A minibinder for an Austwickia barstar domain protein

The starting design is a 65-residue helical minibinder, modelled against a barstar (barnase inhibitor) domain-containing protein from Austwickia.

Target, possibly one domain of the full protein: MTTPPAVSEVVPGVTGRGVILTDHPGRPEITEALASAGYLVCELDGTDVVQREQALPALAAALRLPGAADHNLDALLDALRDLPDLWPGRNGVVLLWRAAERFIGGDPQTWEQVRQILTLACLELAPNEFAFETVAFVEGYDLAPLLLDVPHDKGPVL

Starting design: SIYFSKKDKILPKLIIFMQLINDEELDELKEKSLEEVKKTEDEEIAEKIFEKFVKEVKEYYKKKQ

Computed backbone of the complex, before any changes:
Amino acid sequence: MTTPPAVSEVVPGVTGRGVILTDHPGRPEITEALASAGYLVCELDGTDVVQREQALPALAAALRLPGAADHNLDALLDALRDLPDLWPGRNGVVLLWRAAERFIGGDPQTWEQVRQILTLACLELAPNEFAFETVAFVEGYDLAPLLLDVPHDKGPVL
Amino acid sequence: SIYFSKKDKILPKLIIFMQLINDEELDELKEKSLEEVKKTEDEEIAEKIFEKFVKEVKEYYKKKQ
């Protein structure tokens, strides 16, 4: 079994790595494409996820994380480091976080902490040939004109 | 609450844009713009603050070239 290609190589019109912020409409064919590429696809419905108290349990549920990950940020990172052991026979997990703007706007400080944790997990798993990426959908935000001629973060370099 | 103003769409968009630009010289501008958007309930004012921020960021990078 081989490590899946980067999400940006599987889904046309998506750029970045690690934690991808995208205005892509997030249609069901994305799920099928990522699964066919070898990802275990974990979905998080962010519609009612506005603050930390909803976000950490939602993350733990979507990724089936054990322990204190549903309320403790250090525990979240520790559980993410164990993803290969949680899913033997898989070489990649992708988290699809829909309506992510709800949490980004509602609890921006915790969003930044969670984004950093998800990014660090991506970086730490890559040497073990395990792909972990997050796609945060912010549908209708029209991001491309904002970024024109602006140097911007495209995620970790692997 | 389930009640949302139109600025609730501008604030996340501003935060997203700010997170994608990683230049410490812009930190003061980011903080000021974020506080201005948070303080207003008027959607047109929030949108103008956002547009001004985007313009100032683009002018900053234009000069840095």

The binder's first helix lays Pro12, Ile15, Ile16, Phe17 and Leu20 on a largely hydrophobic target surface that includes Ile104, Val138, Tyr141, Leu143 and Leu147. Its third helix sets Phe50, Val54, Lys58 and Tyr61 along the target stretch from Pro145 to Pro151.

All structures and binding outcomes here are computed, not measured. Each mutant is built from and compared with the reference, the best design so far, and every replacement is in the binder.

1. Do Ile16Met and Gln19Glu raise, lower or preserve binding? Prediction: they lower it greatly. In the reference's first helix, Ile16 nestles among target Leu21, Ile104, Val138, Tyr141 and Leu143, while Gln19 hydrogen-bonds to target Trp111 and Glu112. The mutant cannot be placed reliably. Flexible methionine may fit less snugly, and glutamate would bring a negative charge up against Glu112.

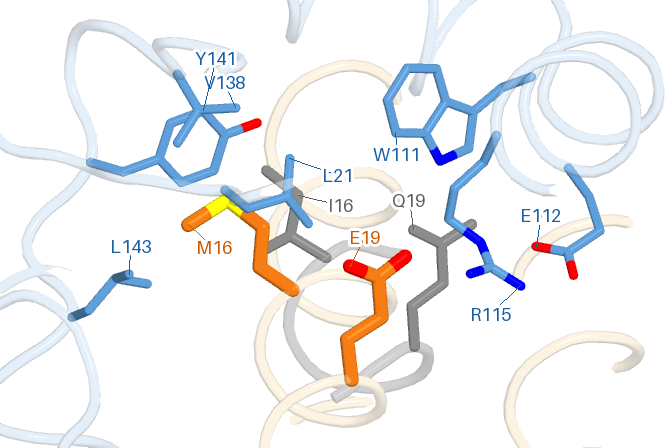
Ile16Met and Gln19Glu near target Trp111, Glu112 and Val138, with old side chains gray, new ones orange and target residues blue. Throughout, dashed lines are the polar contacts of just the one model drawn; the text goes by what most predictions agree on, which may be fewer bonds.

2. Will Gln19Glu and Asn22Gly let the binder engage the target more strongly? Prediction: no, far less strongly. The binding arrangement is again uncertain. Loop residue Asn22 only grazes target Asp153, so suspicion falls on the recurring Glu19, which cannot donate a hydrogen bond to target Glu112 as glutamine can.

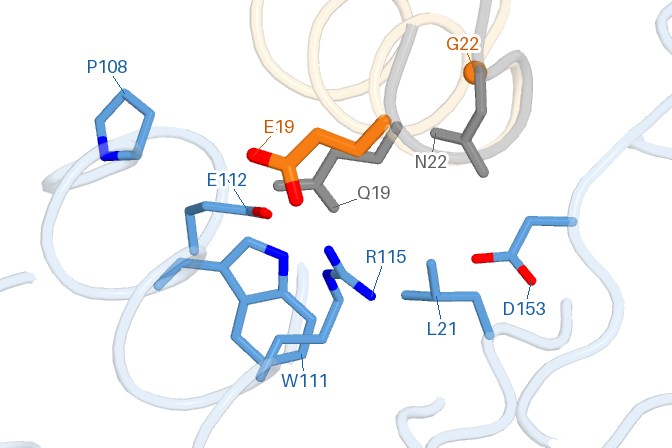
Gln19Glu and Asn22Gly, laid onto the earlier pose, near target Trp111, Glu112 and Asp153.

3. Are Asp8Gln and Ile21Val harmful or helpful to the complex? Prediction: harmful. Gln8, in the first helix, brushes target Tyr141, and loop residue Val21 settles against target Val150, which isoleucine hardly reached. However, binder Lys13 and Gln19 lose their hydrogen bonds to the target's Tyr141 backbone and Glu112, respectively, which may outweigh these small gains.

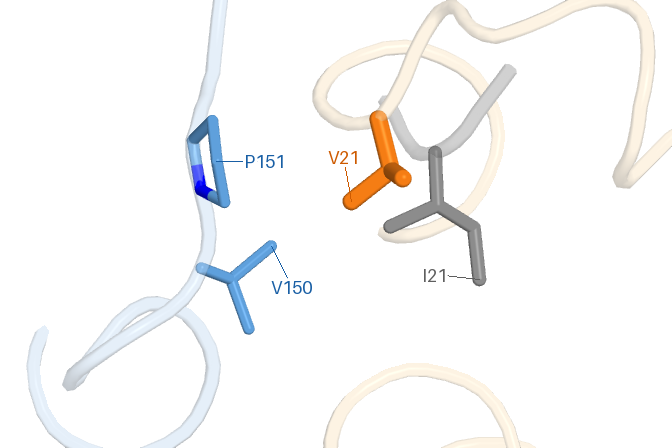
Ile21Val beside target Val150 and Pro151.

4. Is the mutant with Ile15Trp and Tyr61Phe worth pursuing? Prediction: no, it binds worse. Ile15 rests on target Ile104 and Pro108, and Tyr61 on target Val150 and Pro151. No dependable pose emerges. Tryptophan may be too bulky here, though the loss of the tyrosine hydroxyl could also matter.

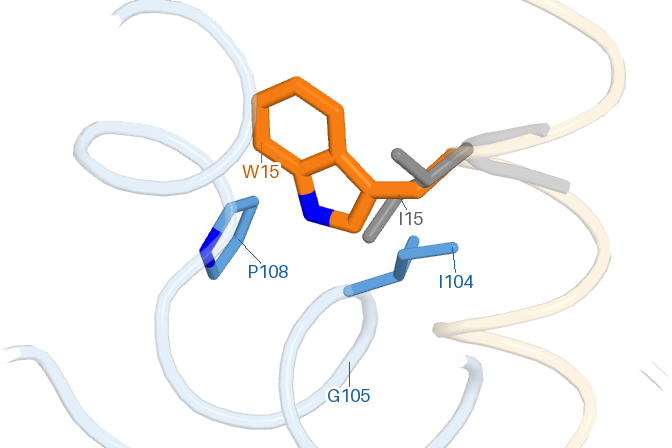
Ile15Trp, laid onto the earlier pose, near target Ile104 and Pro108.

5. Do Ile15Val and Phe50Ile raise, lower or preserve binding? Prediction: they lower it sharply. Both shrink a hydrophobic contact, Ile15's with target Ile104 and Pro108 and Phe50's with target Leu146. The smaller side chains may leave gaps, but the pose is too uncertain to show this.

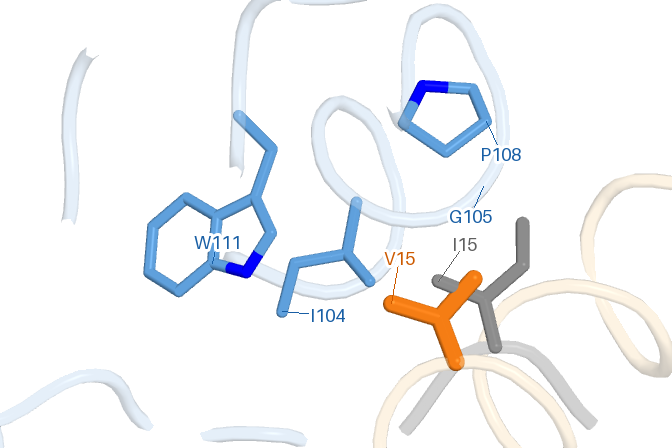
Ile15Val near target Ile104, Pro108 and Trp111.

6. Will Leu20Val and Lys58Phe strengthen the interaction? Prediction: no, they weaken it greatly. Leu20 lies against target Leu147 and makes a backbone hydrogen bond with target Asp153. Lys58 hydrogen-bonds to the target's Pro145 backbone. The mutant finds no convincing position; valine has less reach, and a phenylalanine side chain cannot donate a hydrogen bond, so either could be responsible.

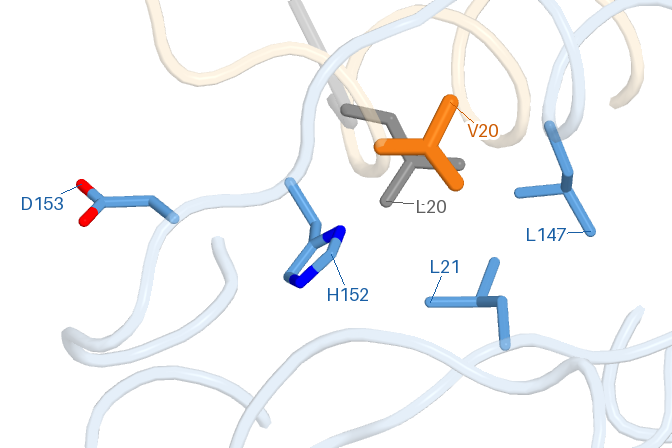
Leu20Val near target Leu147 and Asp153.

7. Do Lys9Ile and Val54Tyr harm or help the complex? Prediction: they harm it considerably. Lys9, in the first helix, only skims target Tyr141, whereas Val54 sits against target Leu146. A large ring in valine's place might force the third helix away, although the model gives no trustworthy pose to check.

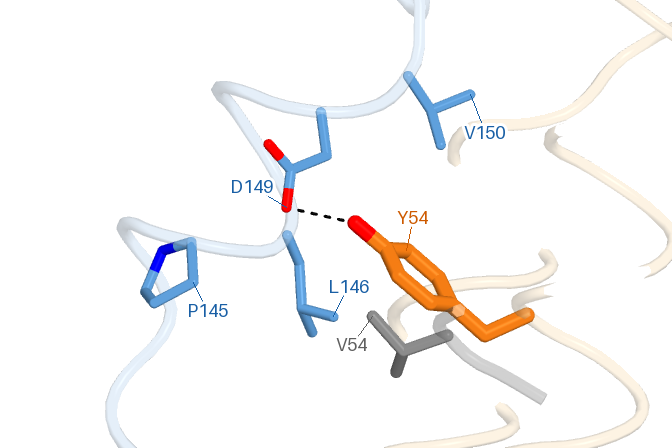
Val54Tyr near target Pro145, Leu146 and Val150.

8. Is the mutant with Pro12Ala and Lys13Leu worth pursuing? Prediction: yes, it binds far better. Proline touches target Glu101, Gly105 and Tyr141; alanine keeps Glu101 and reaches Ile104 instead. Leu13 stays against target Tyr141 but gives up lysine's hydrogen bond to that residue's backbone. Binder Phe4 adds contacts with target Glu101 and Gly105, while Gln19 gains target Leu21 and loses its bond to Glu112. Alanine suits a helix better than proline and may seat this one more closely, though the replacements are not tested apart. Both enter the new reference.

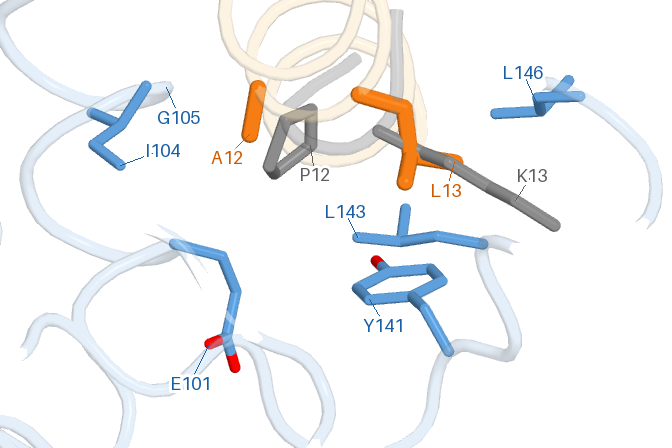
Pro12Ala and Lys13Leu near target Glu101, Ile104 and Tyr141.

9. Do Ile16Leu and Tyr61Lys raise, lower or preserve binding? Prediction: they lower it greatly. No reliable pose is found. Leucine branches farther from the backbone than isoleucine, which may spoil the fit against target Ile104, Val138 and Leu143, while lysine removes the ring covering target Val150 and Pro151.

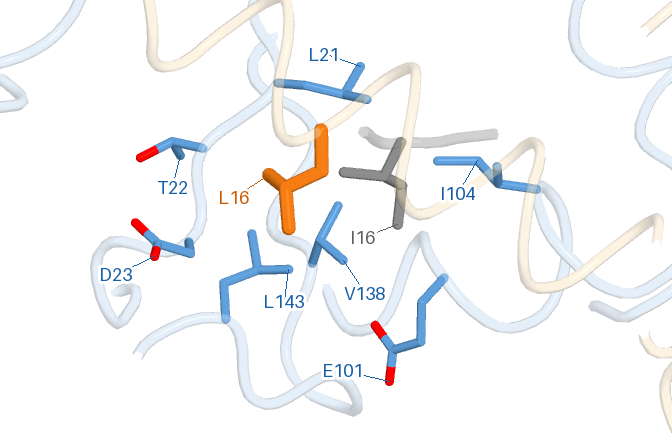
Ile16Leu near target Ile104, Val138 and Leu143.

10. Will Phe4Gln and Asp8Leu let the binder engage more strongly? Prediction: no, much less strongly. Phe4, in the opening loop, spans target Glu101, Arg102 and Gly105; glutamine keeps only Arg102. Leu8, like aspartate, makes only glancing contact, and binder Ile2 leaves target Val50. Losing the broad aromatic face plausibly loosens this end.

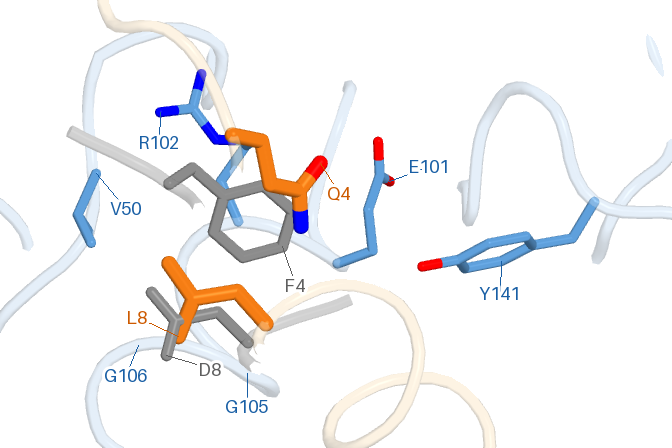
Phe4Gln and Asp8Leu near target Glu101, Arg102 and Gly105.

11. Are Ile16Asn and Val54Met harmful or helpful? Prediction: very harmful. The mutant's placement is unresolved. Asparagine would put a polar amide among target Ile104, Val138 and Leu143, an unpromising setting for hydrogen bonds, and methionine may crowd target Leu146 where valine fits.

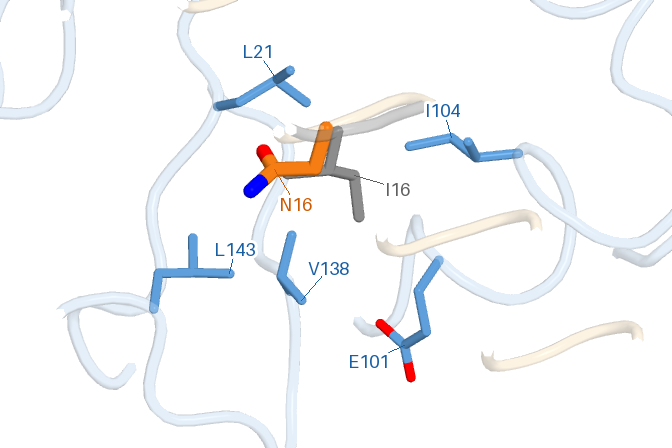
Ile16Asn, laid onto the earlier pose, near target Ile104, Val138 and Leu143.

12. Is the mutant with Lys9Leu and Ala12Asp worth pursuing? Prediction: no, it binds far worse. In this reference Lys9 leans on target Tyr141, and Ala12 on target Glu101 and Ile104. Aspartate would place a negative charge between an acid and a hydrocarbon side chain, a likely problem, though no firm pose confirms it.

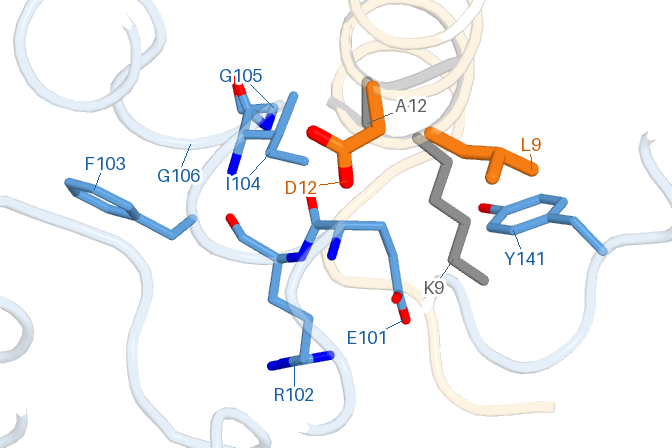
Ala12Asp and Lys9Leu, laid onto the earlier pose, near target Glu101, Ile104 and Tyr141.

13. Do Leu13Phe and Leu20Phe raise, lower or preserve binding? Prediction: they roughly preserve it. Phe13 extends from target Tyr141 to Leu143 and Leu146, and Phe20 spreads from target Leu147 to Leu21, His152 and others. But the backbone bond to target Asp153 disappears, as does binder Gln19's bond to target Trp111. The extra packing seems to offset these losses, and the reference stays.

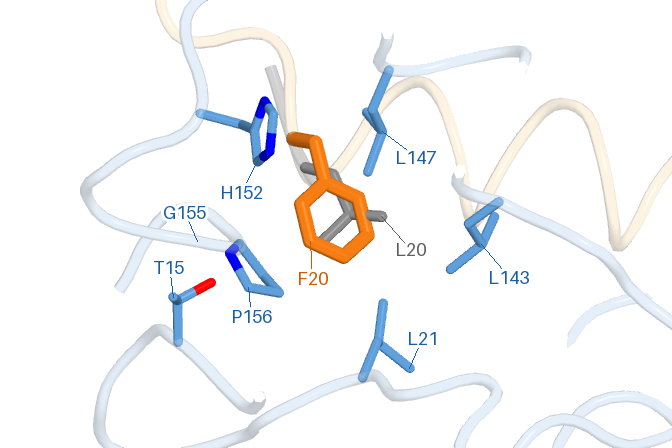
Leu20Phe near target Leu21, Leu147 and His152.

14. Will Phe4Arg and Leu20Ile strengthen the interaction? Prediction: no, they weaken it greatly. Arg4 gives up phenylalanine's contacts and merely grazes target Gly106. Ile20 keeps target Leu147 but shifts toward Leu21, Thr22 and Asp23, losing the backbone bond to Asp153. Binder Ala12 also leaves target Glu101 and Ile104, so both ends of the first helix appear disturbed, despite new contacts from binder Ile2 and Tyr3.

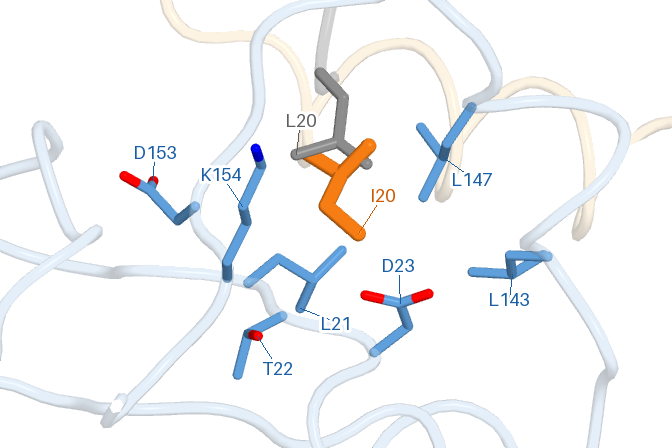
Leu20Ile near target Leu21, Leu147 and Asp153.

15. Are Asp8Gln and Ile16Val harmful or helpful? Prediction: helpful. Gln8 rests on target Gly105, which aspartate scarcely touches, and Val16 keeps isoleucine's contacts with target Ile104, Val138 and Leu143. Binder Gln19 regains its bond to target Glu112, and Lys38, in the second helix, meets target Pro108. These additions may explain the gain, although Asp8Gln also appears in the weaker third mutant, in a different background. Both replacements join the reference.

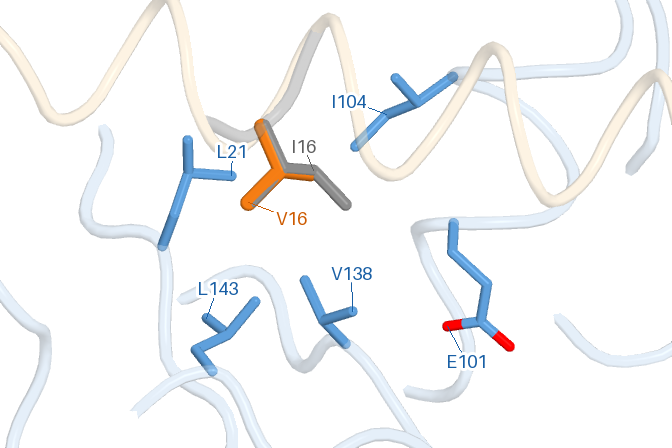
Ile16Val near target Ile104, Val138 and Leu143.

16. Is the mutant with Lys9Pro and Tyr61Met worth pursuing? Prediction: no, it binds much worse. The model cannot settle on a pose. Lys9 hardly touches target Gly140, but proline could distort the first helix, and methionine lacks the flat ring that Tyr61 lays on target Val150 and Pro151.

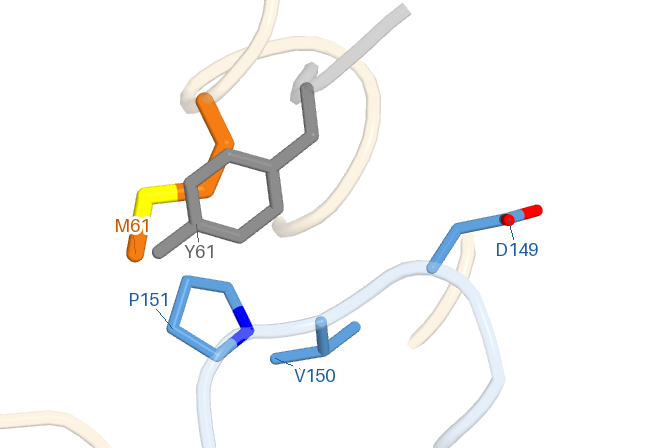
Tyr61Met beside target Val150 and Pro151.

17. Do Lys9Arg and Val16Ile raise, lower or preserve binding? Prediction: they leave it about the same. Arg9 stays peripheral, brushing target Glu101 and Glu139. Ile16 adds target Leu21 to valine's contacts, while binder Lys38 leaves target Pro108. Position 16 appears to accept either side chain, and the reference is unchanged.

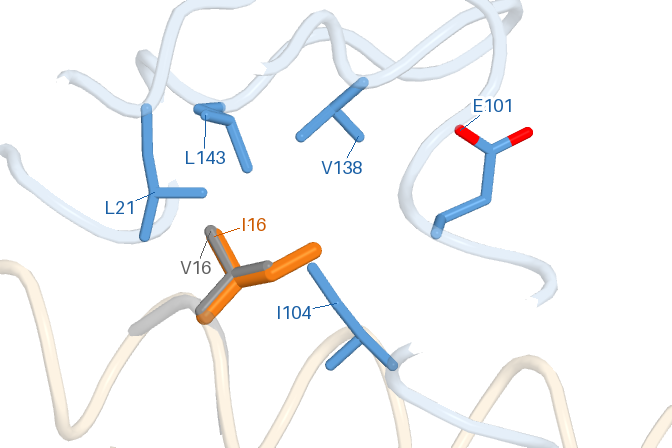
Val16Ile near target Leu21, Ile104 and Val138.

18. Will Tyr3Phe and Tyr61Lys let the binder engage more strongly? Prediction: no, less strongly. Either ring at loop position 3 only skims target Val50. Lys61 abandons target Val150 and Pro151 and hydrogen-bonds to the target backbone at Pro145 and Leu147. Binder Phe50 moves from target Leu146 to Tyr141, and Leu20 loses its bond to target Asp153. The new bonds apparently do not repay this shift.

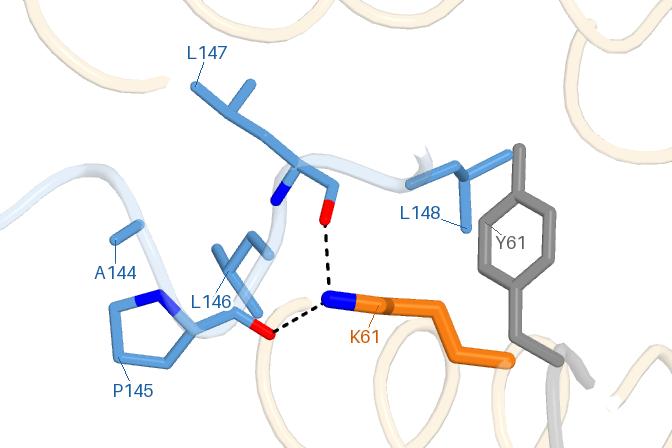
Tyr61Lys near target Pro145, Leu146 and Leu147, with the old binder laid onto the new pose.

19. Are Leu13Gly and Val16Ile harmful or helpful? Prediction: neither; roughly neutral. Glycine nearly loses leucine's contact with target Tyr141, but binder Ile16 and Lys9 now lean on that residue, and Lys9 adds a hydrogen bond through its backbone. The neighbours seem to compensate, and the reference stays.

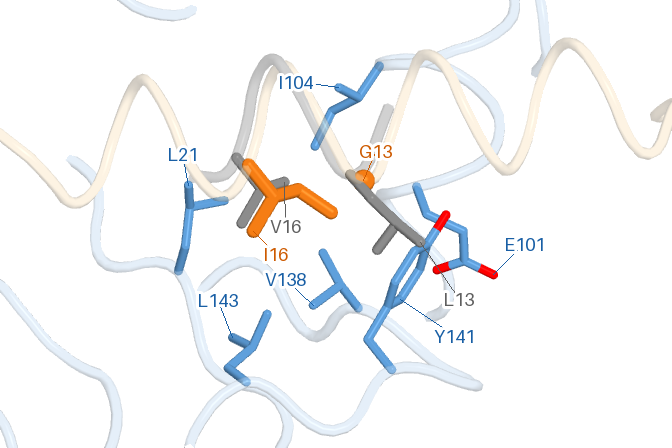
Val16Ile and Leu13Gly near target Ile104, Tyr141 and Leu143.

The best design is mutant 15, carrying Asp8Gln, Pro12Ala, Lys13Leu and Ile16Val. It is predicted to bind far better than the start, with a confidently modelled interface.

Final design: SIYFSKKQKILALLIVFMQLINDEELDELKEKSLEEVKKTEDEEIAEKIFEKFVKEVKEYYKKKQ

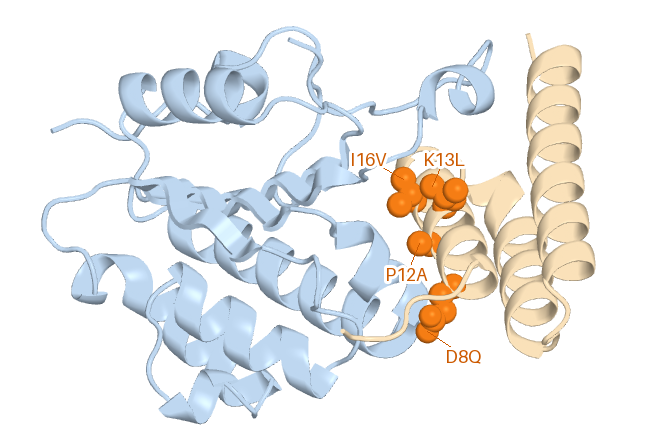
The final complex, with the target pale blue, the binder pale orange and side chains that differ from the start as orange spheres.

What does this target want? Because replacements come in pairs, each preference is an inference. In the first helix, the predictions favor small, uncharged alanine at 12, isoleucine at 15, and valine or isoleucine at 16, both branched next to the backbone, against the hydrophobic patch around target Ile104. They favor Gln19 for hydrogen bonds to target Trp111 and Glu112, and leucine, or possibly phenylalanine, at 20 against target Leu147. Position 13 appears tolerant, and glutamine can serve at 8.

On the flanks, the predictions favor keeping the Phe4 ring by target Arg102, Phe50 and compact Val54 on target Leu146, Lys58 bonded to the target backbone, and the Tyr61 ring over target Val150 and Pro151. They argue against acids at 12 or 19, polar side chains at 4 or 16, proline in the first helix, extra bulk at 15 or 54, and replacing Tyr61.